Researcher: How does this 64-residue minibinder sit on its target, a bacterial S-type pyocin domain-containing protein?

Target: MLSSPYGETNAKGKYSGRDYNSDKAGGPIQDLDWKTATIDREGVDKVKLHTGRFGESAENVVMIDRLEKILKGELQPTDTDKRFYTHEIRELERYRAVGVLDGVSPDDDGVTWNNTHTATLEDYKLSSDRSLLYTPEALKAGDE

Starting design: MSEEKRRRLREYRRIYREALRLMEKLGVSPEDEDAFAFLSRMLMRKIAREKGIPLRYREIKRVR

Structure prediction before any mutation:
Amino acid sequence: MLSSPYGETNAKGKYSGRDYNSDKAGGPIQDLDWKTATIDREGVDKVKLHTGRFGESAENVVMIDRLEKILKGELQPTDTDKRFYTHEIRELERYRAVGVLDGVSPDDDGVTWNNTHTATLEDYKLSSDRSLLYTPEALKAGDE
Amino acid sequence: MSEEKRRRLREYRRIYREALRLMEKLGVSPEDEDAFAFLSRMLMRKIAREKGIPLRYREIKRVR
Repeated sequence: MLSSPYGETNAKGKYSGRDYNSDKAGGPIQDLDWKTATIDREGVDKVKLHTGRFGESAENVVMIDRLEKILKGELQPTDTDKRFYTHEIRELERYRAVGVLDGVSPDDDGVTWNNTHTATLEDYKLSSDRSLLYTPEALKAGDE
Repeated sequence: MSEEKRRRLREYRRIYREALRLMEKLGVSPEDEDAFAFLSRMLMRKIAREKGIPLRYREIKRVR
């Protein structure tokens, strides 16, 4: 068992390189594929629910605006849109699995976030490179 | 800029520096940009809430 800034950890993400606690990640790592995502209203509402628990984020506003346009047929989904969409929904599932009520952000200095976020990256074989989940425009909005 | 706005920015900068000190104590690497971006905002919001200081998202961005 290893110490980390996020409490006790017992695993390291193969793709993300992040230390996390696999017993508090909302279930085992799965083999999921973001490429097969179908972006629909139910899923976008889940993205909004989960991102909203963390407070205002310009990056997430940009990505959610993109998802709304995709629903209207005004924008074609890119790989980044699909990765963001599936990641947020899967992380919500893991939050629910560890017993966090919808809309709540646990006051644990990021422990739950780190465990579920890392496991979600591993579910999809993604590194922690932010450009995998956010368009350049979204990242720019976050820096402004 | 008004004196009130200048004072609020000084308060936000103190909160940001406190969040940075906590992240350093916790061992969060600045090179882990994913974690760093998330935690700095979360800790600033937590510290501001504990001090009873209203914290606006736009002003959080300005002190980074």

Modeller: Mainly through helix 2. Binder F38 rests against target F54 and W113, while binder R41 and K46 pair with acidic side chains. Helix 1, the following loop and the C-terminal region add flanking contacts. All structures and binding outcomes here are computational estimates, not measurements.

Researcher: The first round is E3R, in binder helix 1, where the glutamate has no lasting target contact. Does it damage the interface?

Modeller: No, predicted binding holds, and the parent sequence, the best design so far, stays. The arginine finds no partner either, which probably explains why reversing the charge matters little.

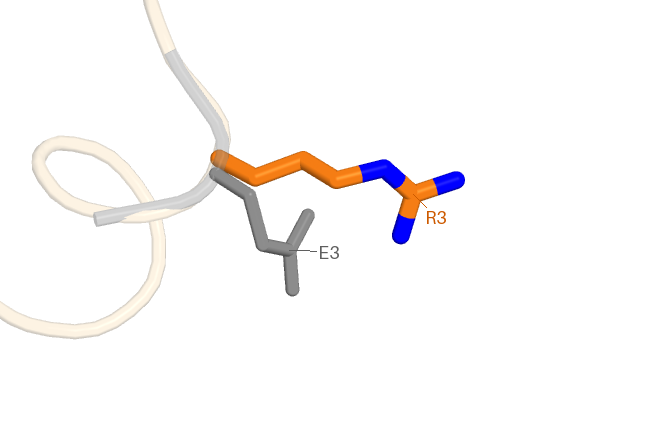
E3R, with the old binder overlaid on the new pose, the old side chain gray and the new one orange; target residues, otherwise blue, are too distant to appear. Throughout, dashed lines are the polar contacts of just the one model drawn; the text counts only contacts that most of the models share.

Researcher: Y57 in helix 3 lies against target E56, S57 and A58, hydrogen bonding to the A58 backbone. Should I expect Y57F to boost binding?

Modeller: No, expect no change, so tyrosine stays. Phenylalanine lacks the hydroxyl and keeps only the packing on target E56, suggesting the hydrogen bond is dispensable.

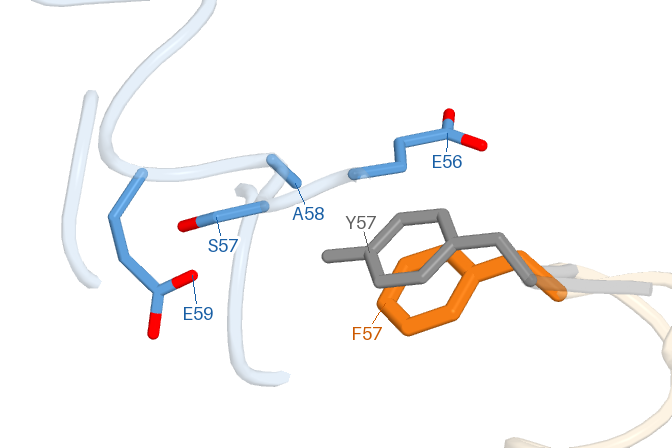
Y57F beside target E56, S57, A58 and E59.

Researcher: A37 in helix 2 only grazes target R130. What is the expected effect of A37R?

Modeller: It is expected to enhance binding, and it joins the parent sequence. The arginine forms salt bridges with target E59 and D143 and a hydrogen bond to the target's G142 backbone. These apparently outweigh any repulsion from lying against target R130.

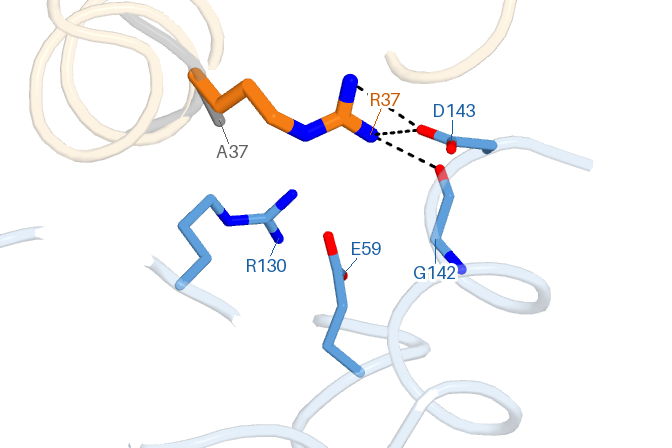
A37R with target E59, R130, G142 and D143.

Researcher: Back to Y57 and its contacts with target E56 through A58. Does Y57N harm the interface?

Modeller: Yes, predicted binding suffers, so it is dropped. Asparagine touches and hydrogen bonds to target E56, but loses target S57 and A58. Phenylalanine gives up those contacts without penalty, so the missing aromatic ring is the likelier cause.

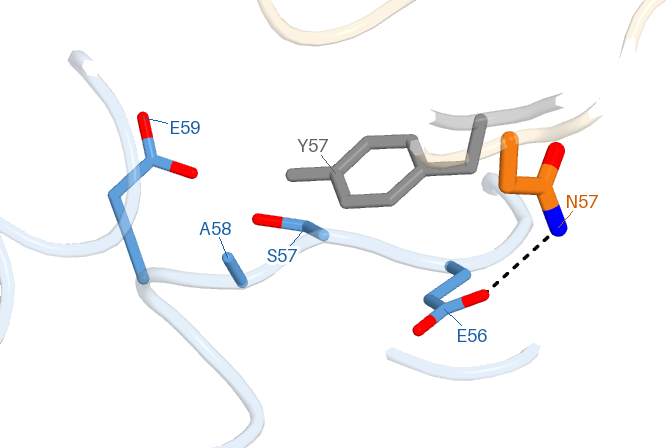
Y57N beside target E56, S57, A58 and E59.

Researcher: R45 in helix 2 hydrogen bonds to the backbone of target F54 and E56 and rests on target G55. Should R45Q improve binding?

Modeller: No, expect a decline, and arginine stays. Glutamine only brushes target F54 and G55, and binder R41 loses its hydrogen bond to target G142. The shorter side chain probably cannot reach the backbone oxygens that arginine engages.

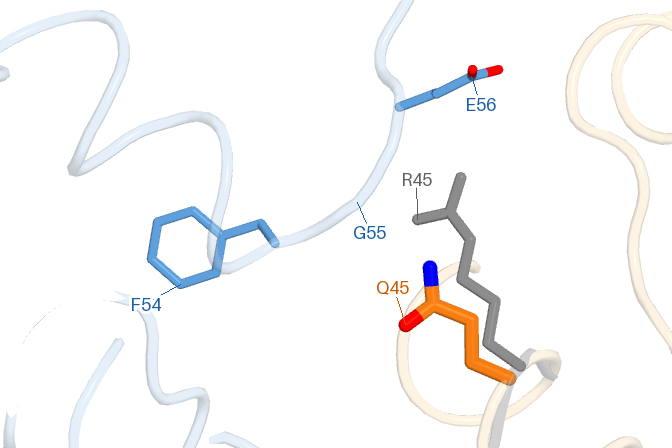
R45Q with target F54, G55 and E56.

Researcher: K61 in helix 3 hydrogen bonds to the backbone of target A141 and E144 and leans on target G142. What should K61T do?

Modeller: It is expected to have no effect and is not kept. Threonine hardly reaches target G142 and E144, so the lysine's hold on the target's tail seems to contribute little.

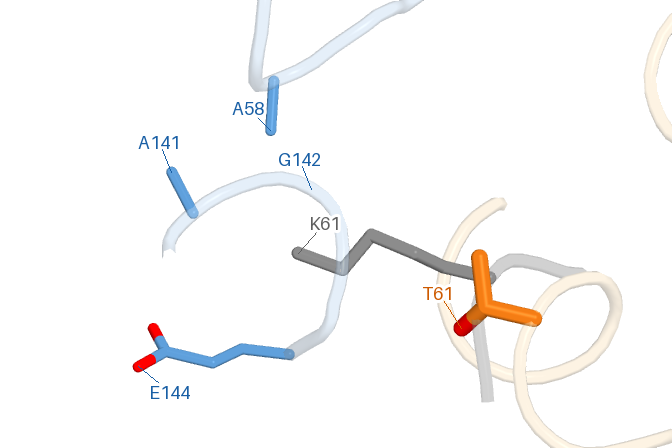
K61T near target A58, A141, G142 and E144.

Researcher: D34 in helix 2 has a salt bridge to target R18, a hydrogen bond to target H117, and packing against target H117 and S128. Does D34E damage that?

Modeller: No, it is predicted to benefit binding and is carried forward. Glutamate keeps those contacts and also reaches target R130, while binder M42 gains packing on target F54. The extra methylene may let the same charge sit more comfortably.

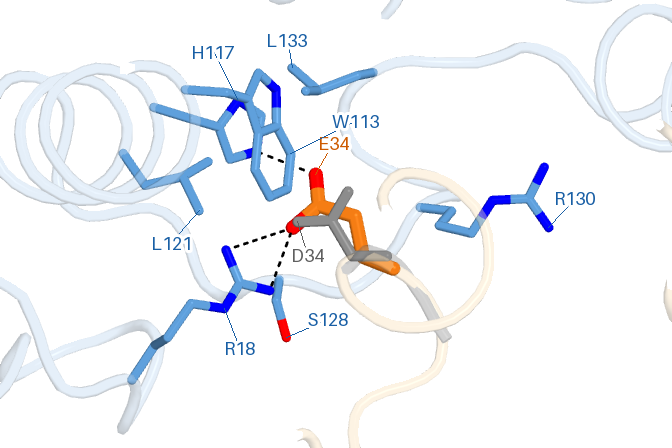
D34E among target residues including R18, H117, S128 and R130.

Researcher: Its neighbor E33 lies against target R130 in a salt bridge. Should I expect a boost from E33K?

Modeller: No, expect weaker binding, so glutamate remains. Lysine makes no persistent target contact. The likely cost is trading an attraction to target R130 for a like charge.

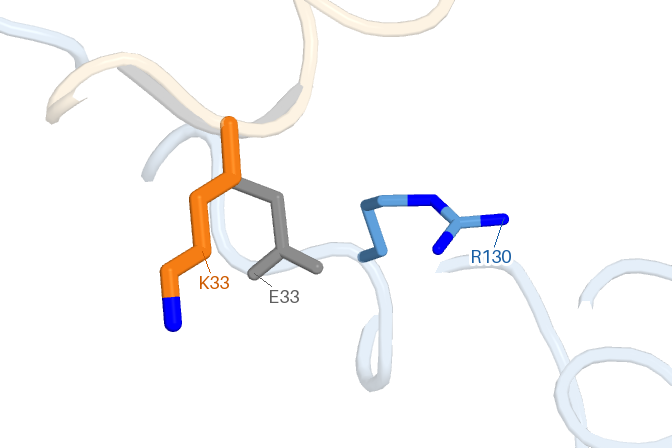
E33K beside target R130.

Researcher: And the expected effect of E33Y, replacing that same partner of target R130?

Modeller: It is expected to diminish binding greatly and is discarded. No reliable pose emerges. Losing the salt bridge may contribute, but the contacts don't explain why tyrosine fares worse than lysine.

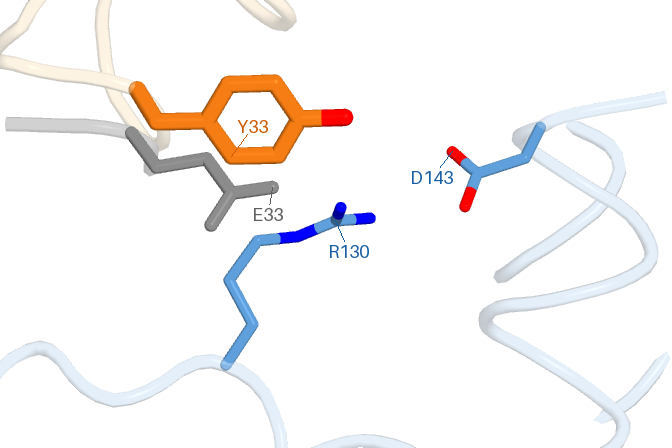
E33Y with target R130 and D143.

Researcher: A35 in helix 2 sits against target W113. Does A35K hurt the interface?

Modeller: Yes, predicted binding suffers badly, and alanine stays. The binder can no longer be placed with confidence. A long, charged side chain probably cannot fit where a methyl group meets the tryptophan.

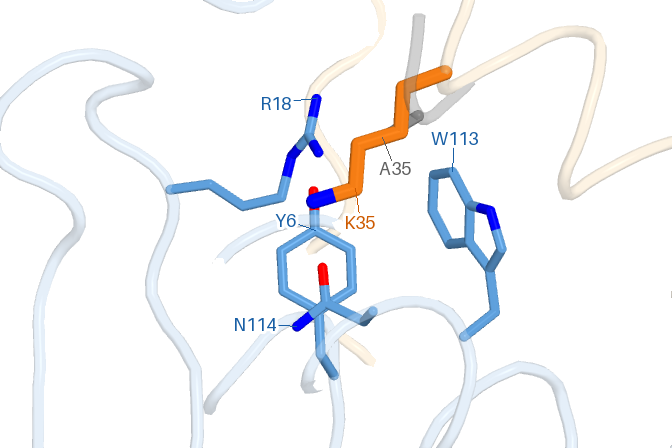
A35K overlaid on the earlier design's pose, with target Y6, R18, W113 and N114.

Researcher: Should A35V, at that same contact with target W113, boost binding?

Modeller: No, expect a steep decline, so it is rejected too. Again the pose is uncertain. Valine is uncharged and only modestly larger, which suggests a shortage of room, though its branching also suits helices less well.

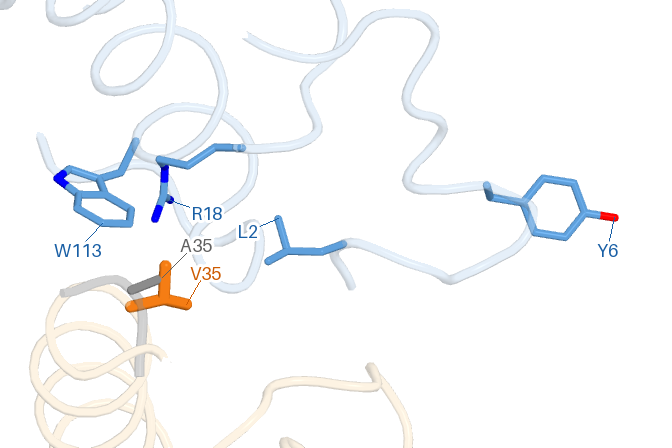
A35V near target L2, Y6, R18 and W113.

Researcher: F38, in the middle of helix 2, contacts target F54 and W113. What is expected of F38Y?

Modeller: It is expected to diminish binding, leaving the parent sequence unchanged. Tyrosine keeps both aromatic partners, but binder L39 loses target G110 and W113, and binder M42 loses target F54. The hydroxyl may suit this nonpolar patch poorly and disturb neighboring packing.

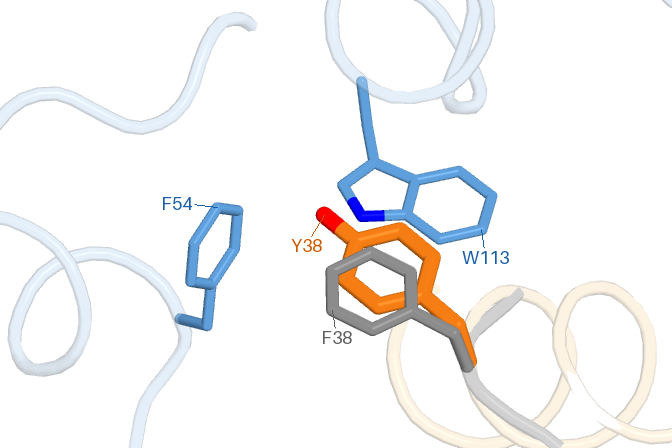
F38Y against target F54 and W113.

Researcher: Next along the helix, L39 touches target Y6, G110 and W113. Does L39F damage the interface?

Modeller: No, predicted binding improves greatly, and L39F enters the parent sequence. The phenylalanine itself contacts only target G110, but the binder shifts. In helix 1, K25 gains a backbone hydrogen bond with target S4 and a salt bridge with target E8, and L26 meets target N114. Some packing goes, including binder A35 on target W113. The gain plausibly comes from the new seating more than from the ring's own contact.

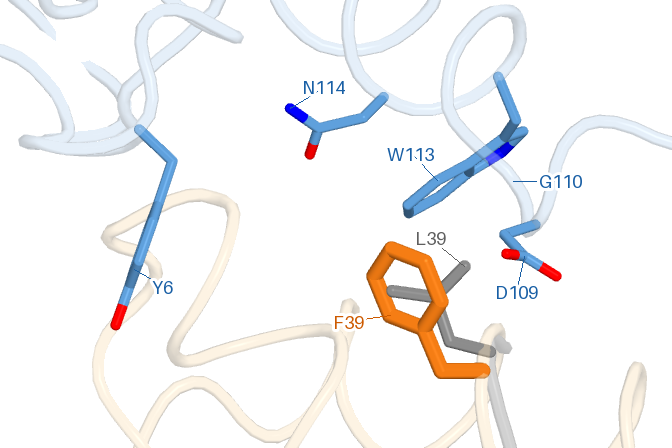
L39F with target Y6, D109, G110, W113 and N114.

Researcher: Binder A35 now only skims target R18 and W113. Should I expect A35E to help?

Modeller: No, expect a large drop, and alanine is retained. There is no trustworthy pose, although glutamate could in principle pair with target R18. With positive, nonpolar and negative replacements all faring badly, size looks like the constraint.

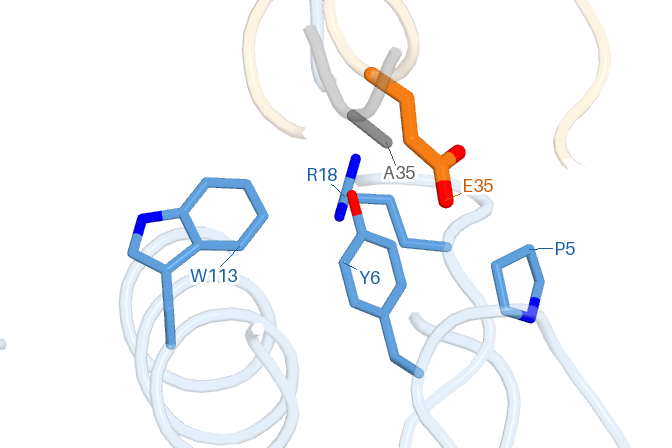
A35E near target P5, Y6, R18 and W113.

Researcher: In the shifted pose, binder K61 forms a salt bridge with target D143. What effect should K61Y have?

Modeller: None is expected, so lysine stays. Tyrosine has no stable target contact, which again suggests this position adds little.

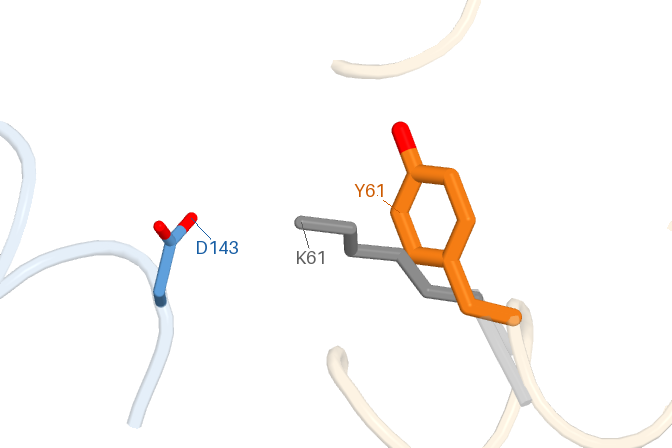
K61Y beside target D143.

Researcher: Binder F38 still rests on target F54 and W113. Does F38L weaken the interface?

Modeller: Yes, predicted binding falls sharply, and the mutation is dropped. No dependable pose remains. Leucine is hydrophobic, but probably cannot replace a flat ring against those aromatic partners.

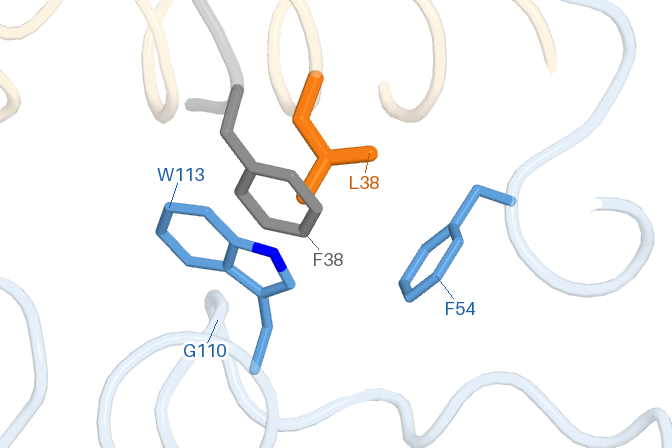
F38L with target F54, G110 and W113.

Researcher: Should F38W, putting a larger ring against target F54 and W113, boost binding?

Modeller: No, expect a decline, so phenylalanine stays. Tryptophan keeps both partners and adds target G110, but the binder moves, separating its L22 from target D109 and its K25 from target S4 and Y6. The extra bulk seems to unseat helix 1.

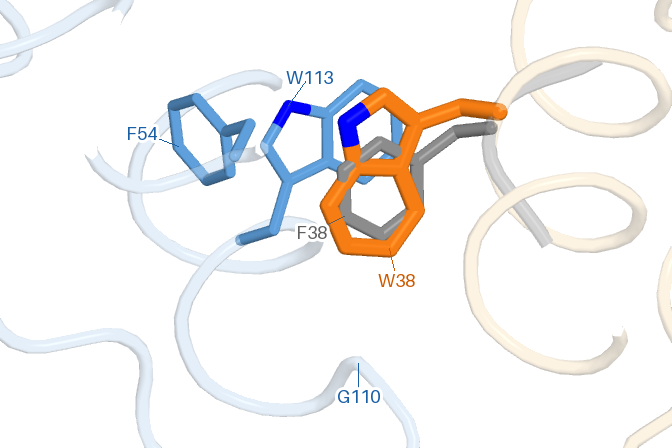
F38W with target F54, G110 and W113.

Researcher: What is the expected effect of F38I at that same aromatic contact?

Modeller: It is expected to diminish binding severely and is not adopted. Isoleucine holds target W113 but loses target F54. The pose changes, and helix 1 gives up contacts, including the salt bridge from binder K25 to target E8. As with leucine, hydrophobicity without the ring appears insufficient.

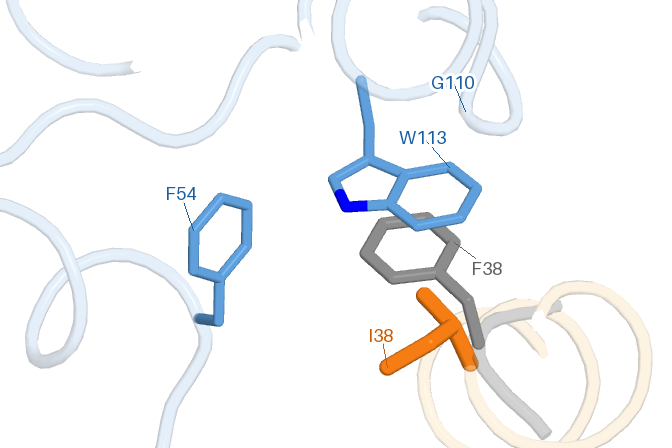
F38I with target F54, G110 and W113.

Researcher: R41 in helix 2 makes a salt bridge with target E59. Does R41L damage the interface?

Modeller: No, binding is predicted to hold, and the parent sequence stands. Leucine has no regular target contact, and binder R37 loses its bridge to target D143. The contacts don't explain why these losses are tolerated, though binder R37 still pairs with target E59.

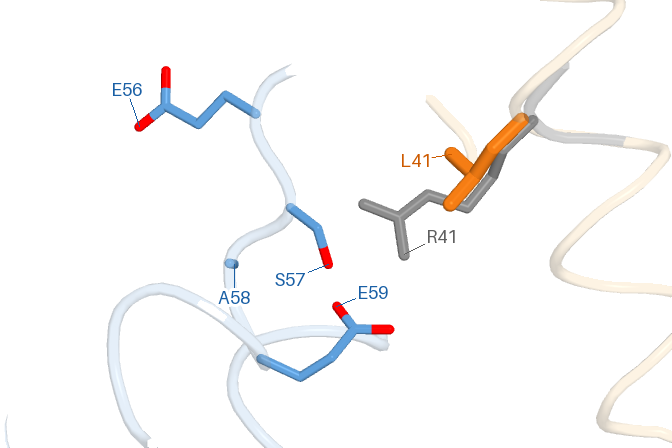
R41L near target E56, S57, A58 and E59.

Researcher: Which design comes out best overall?

Modeller: The one carrying D34E, A37R and L39F. Its interface is confidently modelled, and it is predicted to bind far better than the start.

Final design: MSEEKRRRLREYRRIYREALRLMEKLGVSPEDEEAFRFFSRMLMRKIAREKGIPLRYREIKRVR

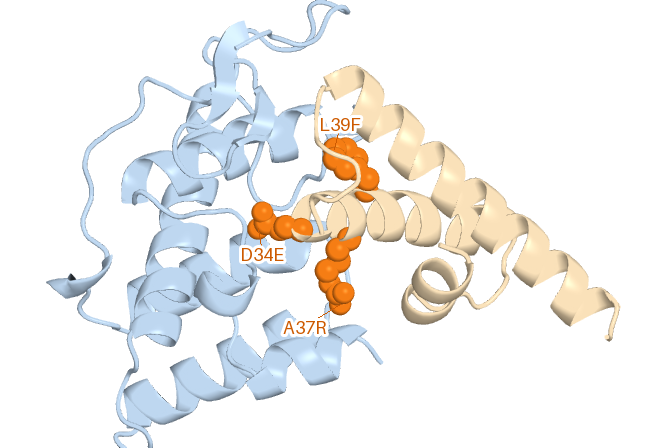
The final complex, with the target pale blue, the binder pale orange and the side chains from D34E, A37R and L39F as orange spheres.

Researcher: So what does this target want from a binder?

Modeller: The predictions favor a closely fitted helix 2, with phenylalanine at 38 against target F54 and W113, a small alanine at 35, and phenylalanine at 39, which comes with new contacts from helix 1. Around that core, they favor long charged side chains: glutamate at 33 for target R130, glutamate at 34 for target R18 and H117, arginine at 37 for target E59 and D143, and arginine at 45 for the target backbone at F54 and E56. Binder position 57 appears to need an aromatic ring, while 3, 41 and 61 tolerate the replacements tried.

They argue against enlarging binder position 35, removing the acid at 33, putting shorter amides at 45 or 57, or replacing F38, where other aromatics lower predicted binding and branched aliphatic side chains lower it much further.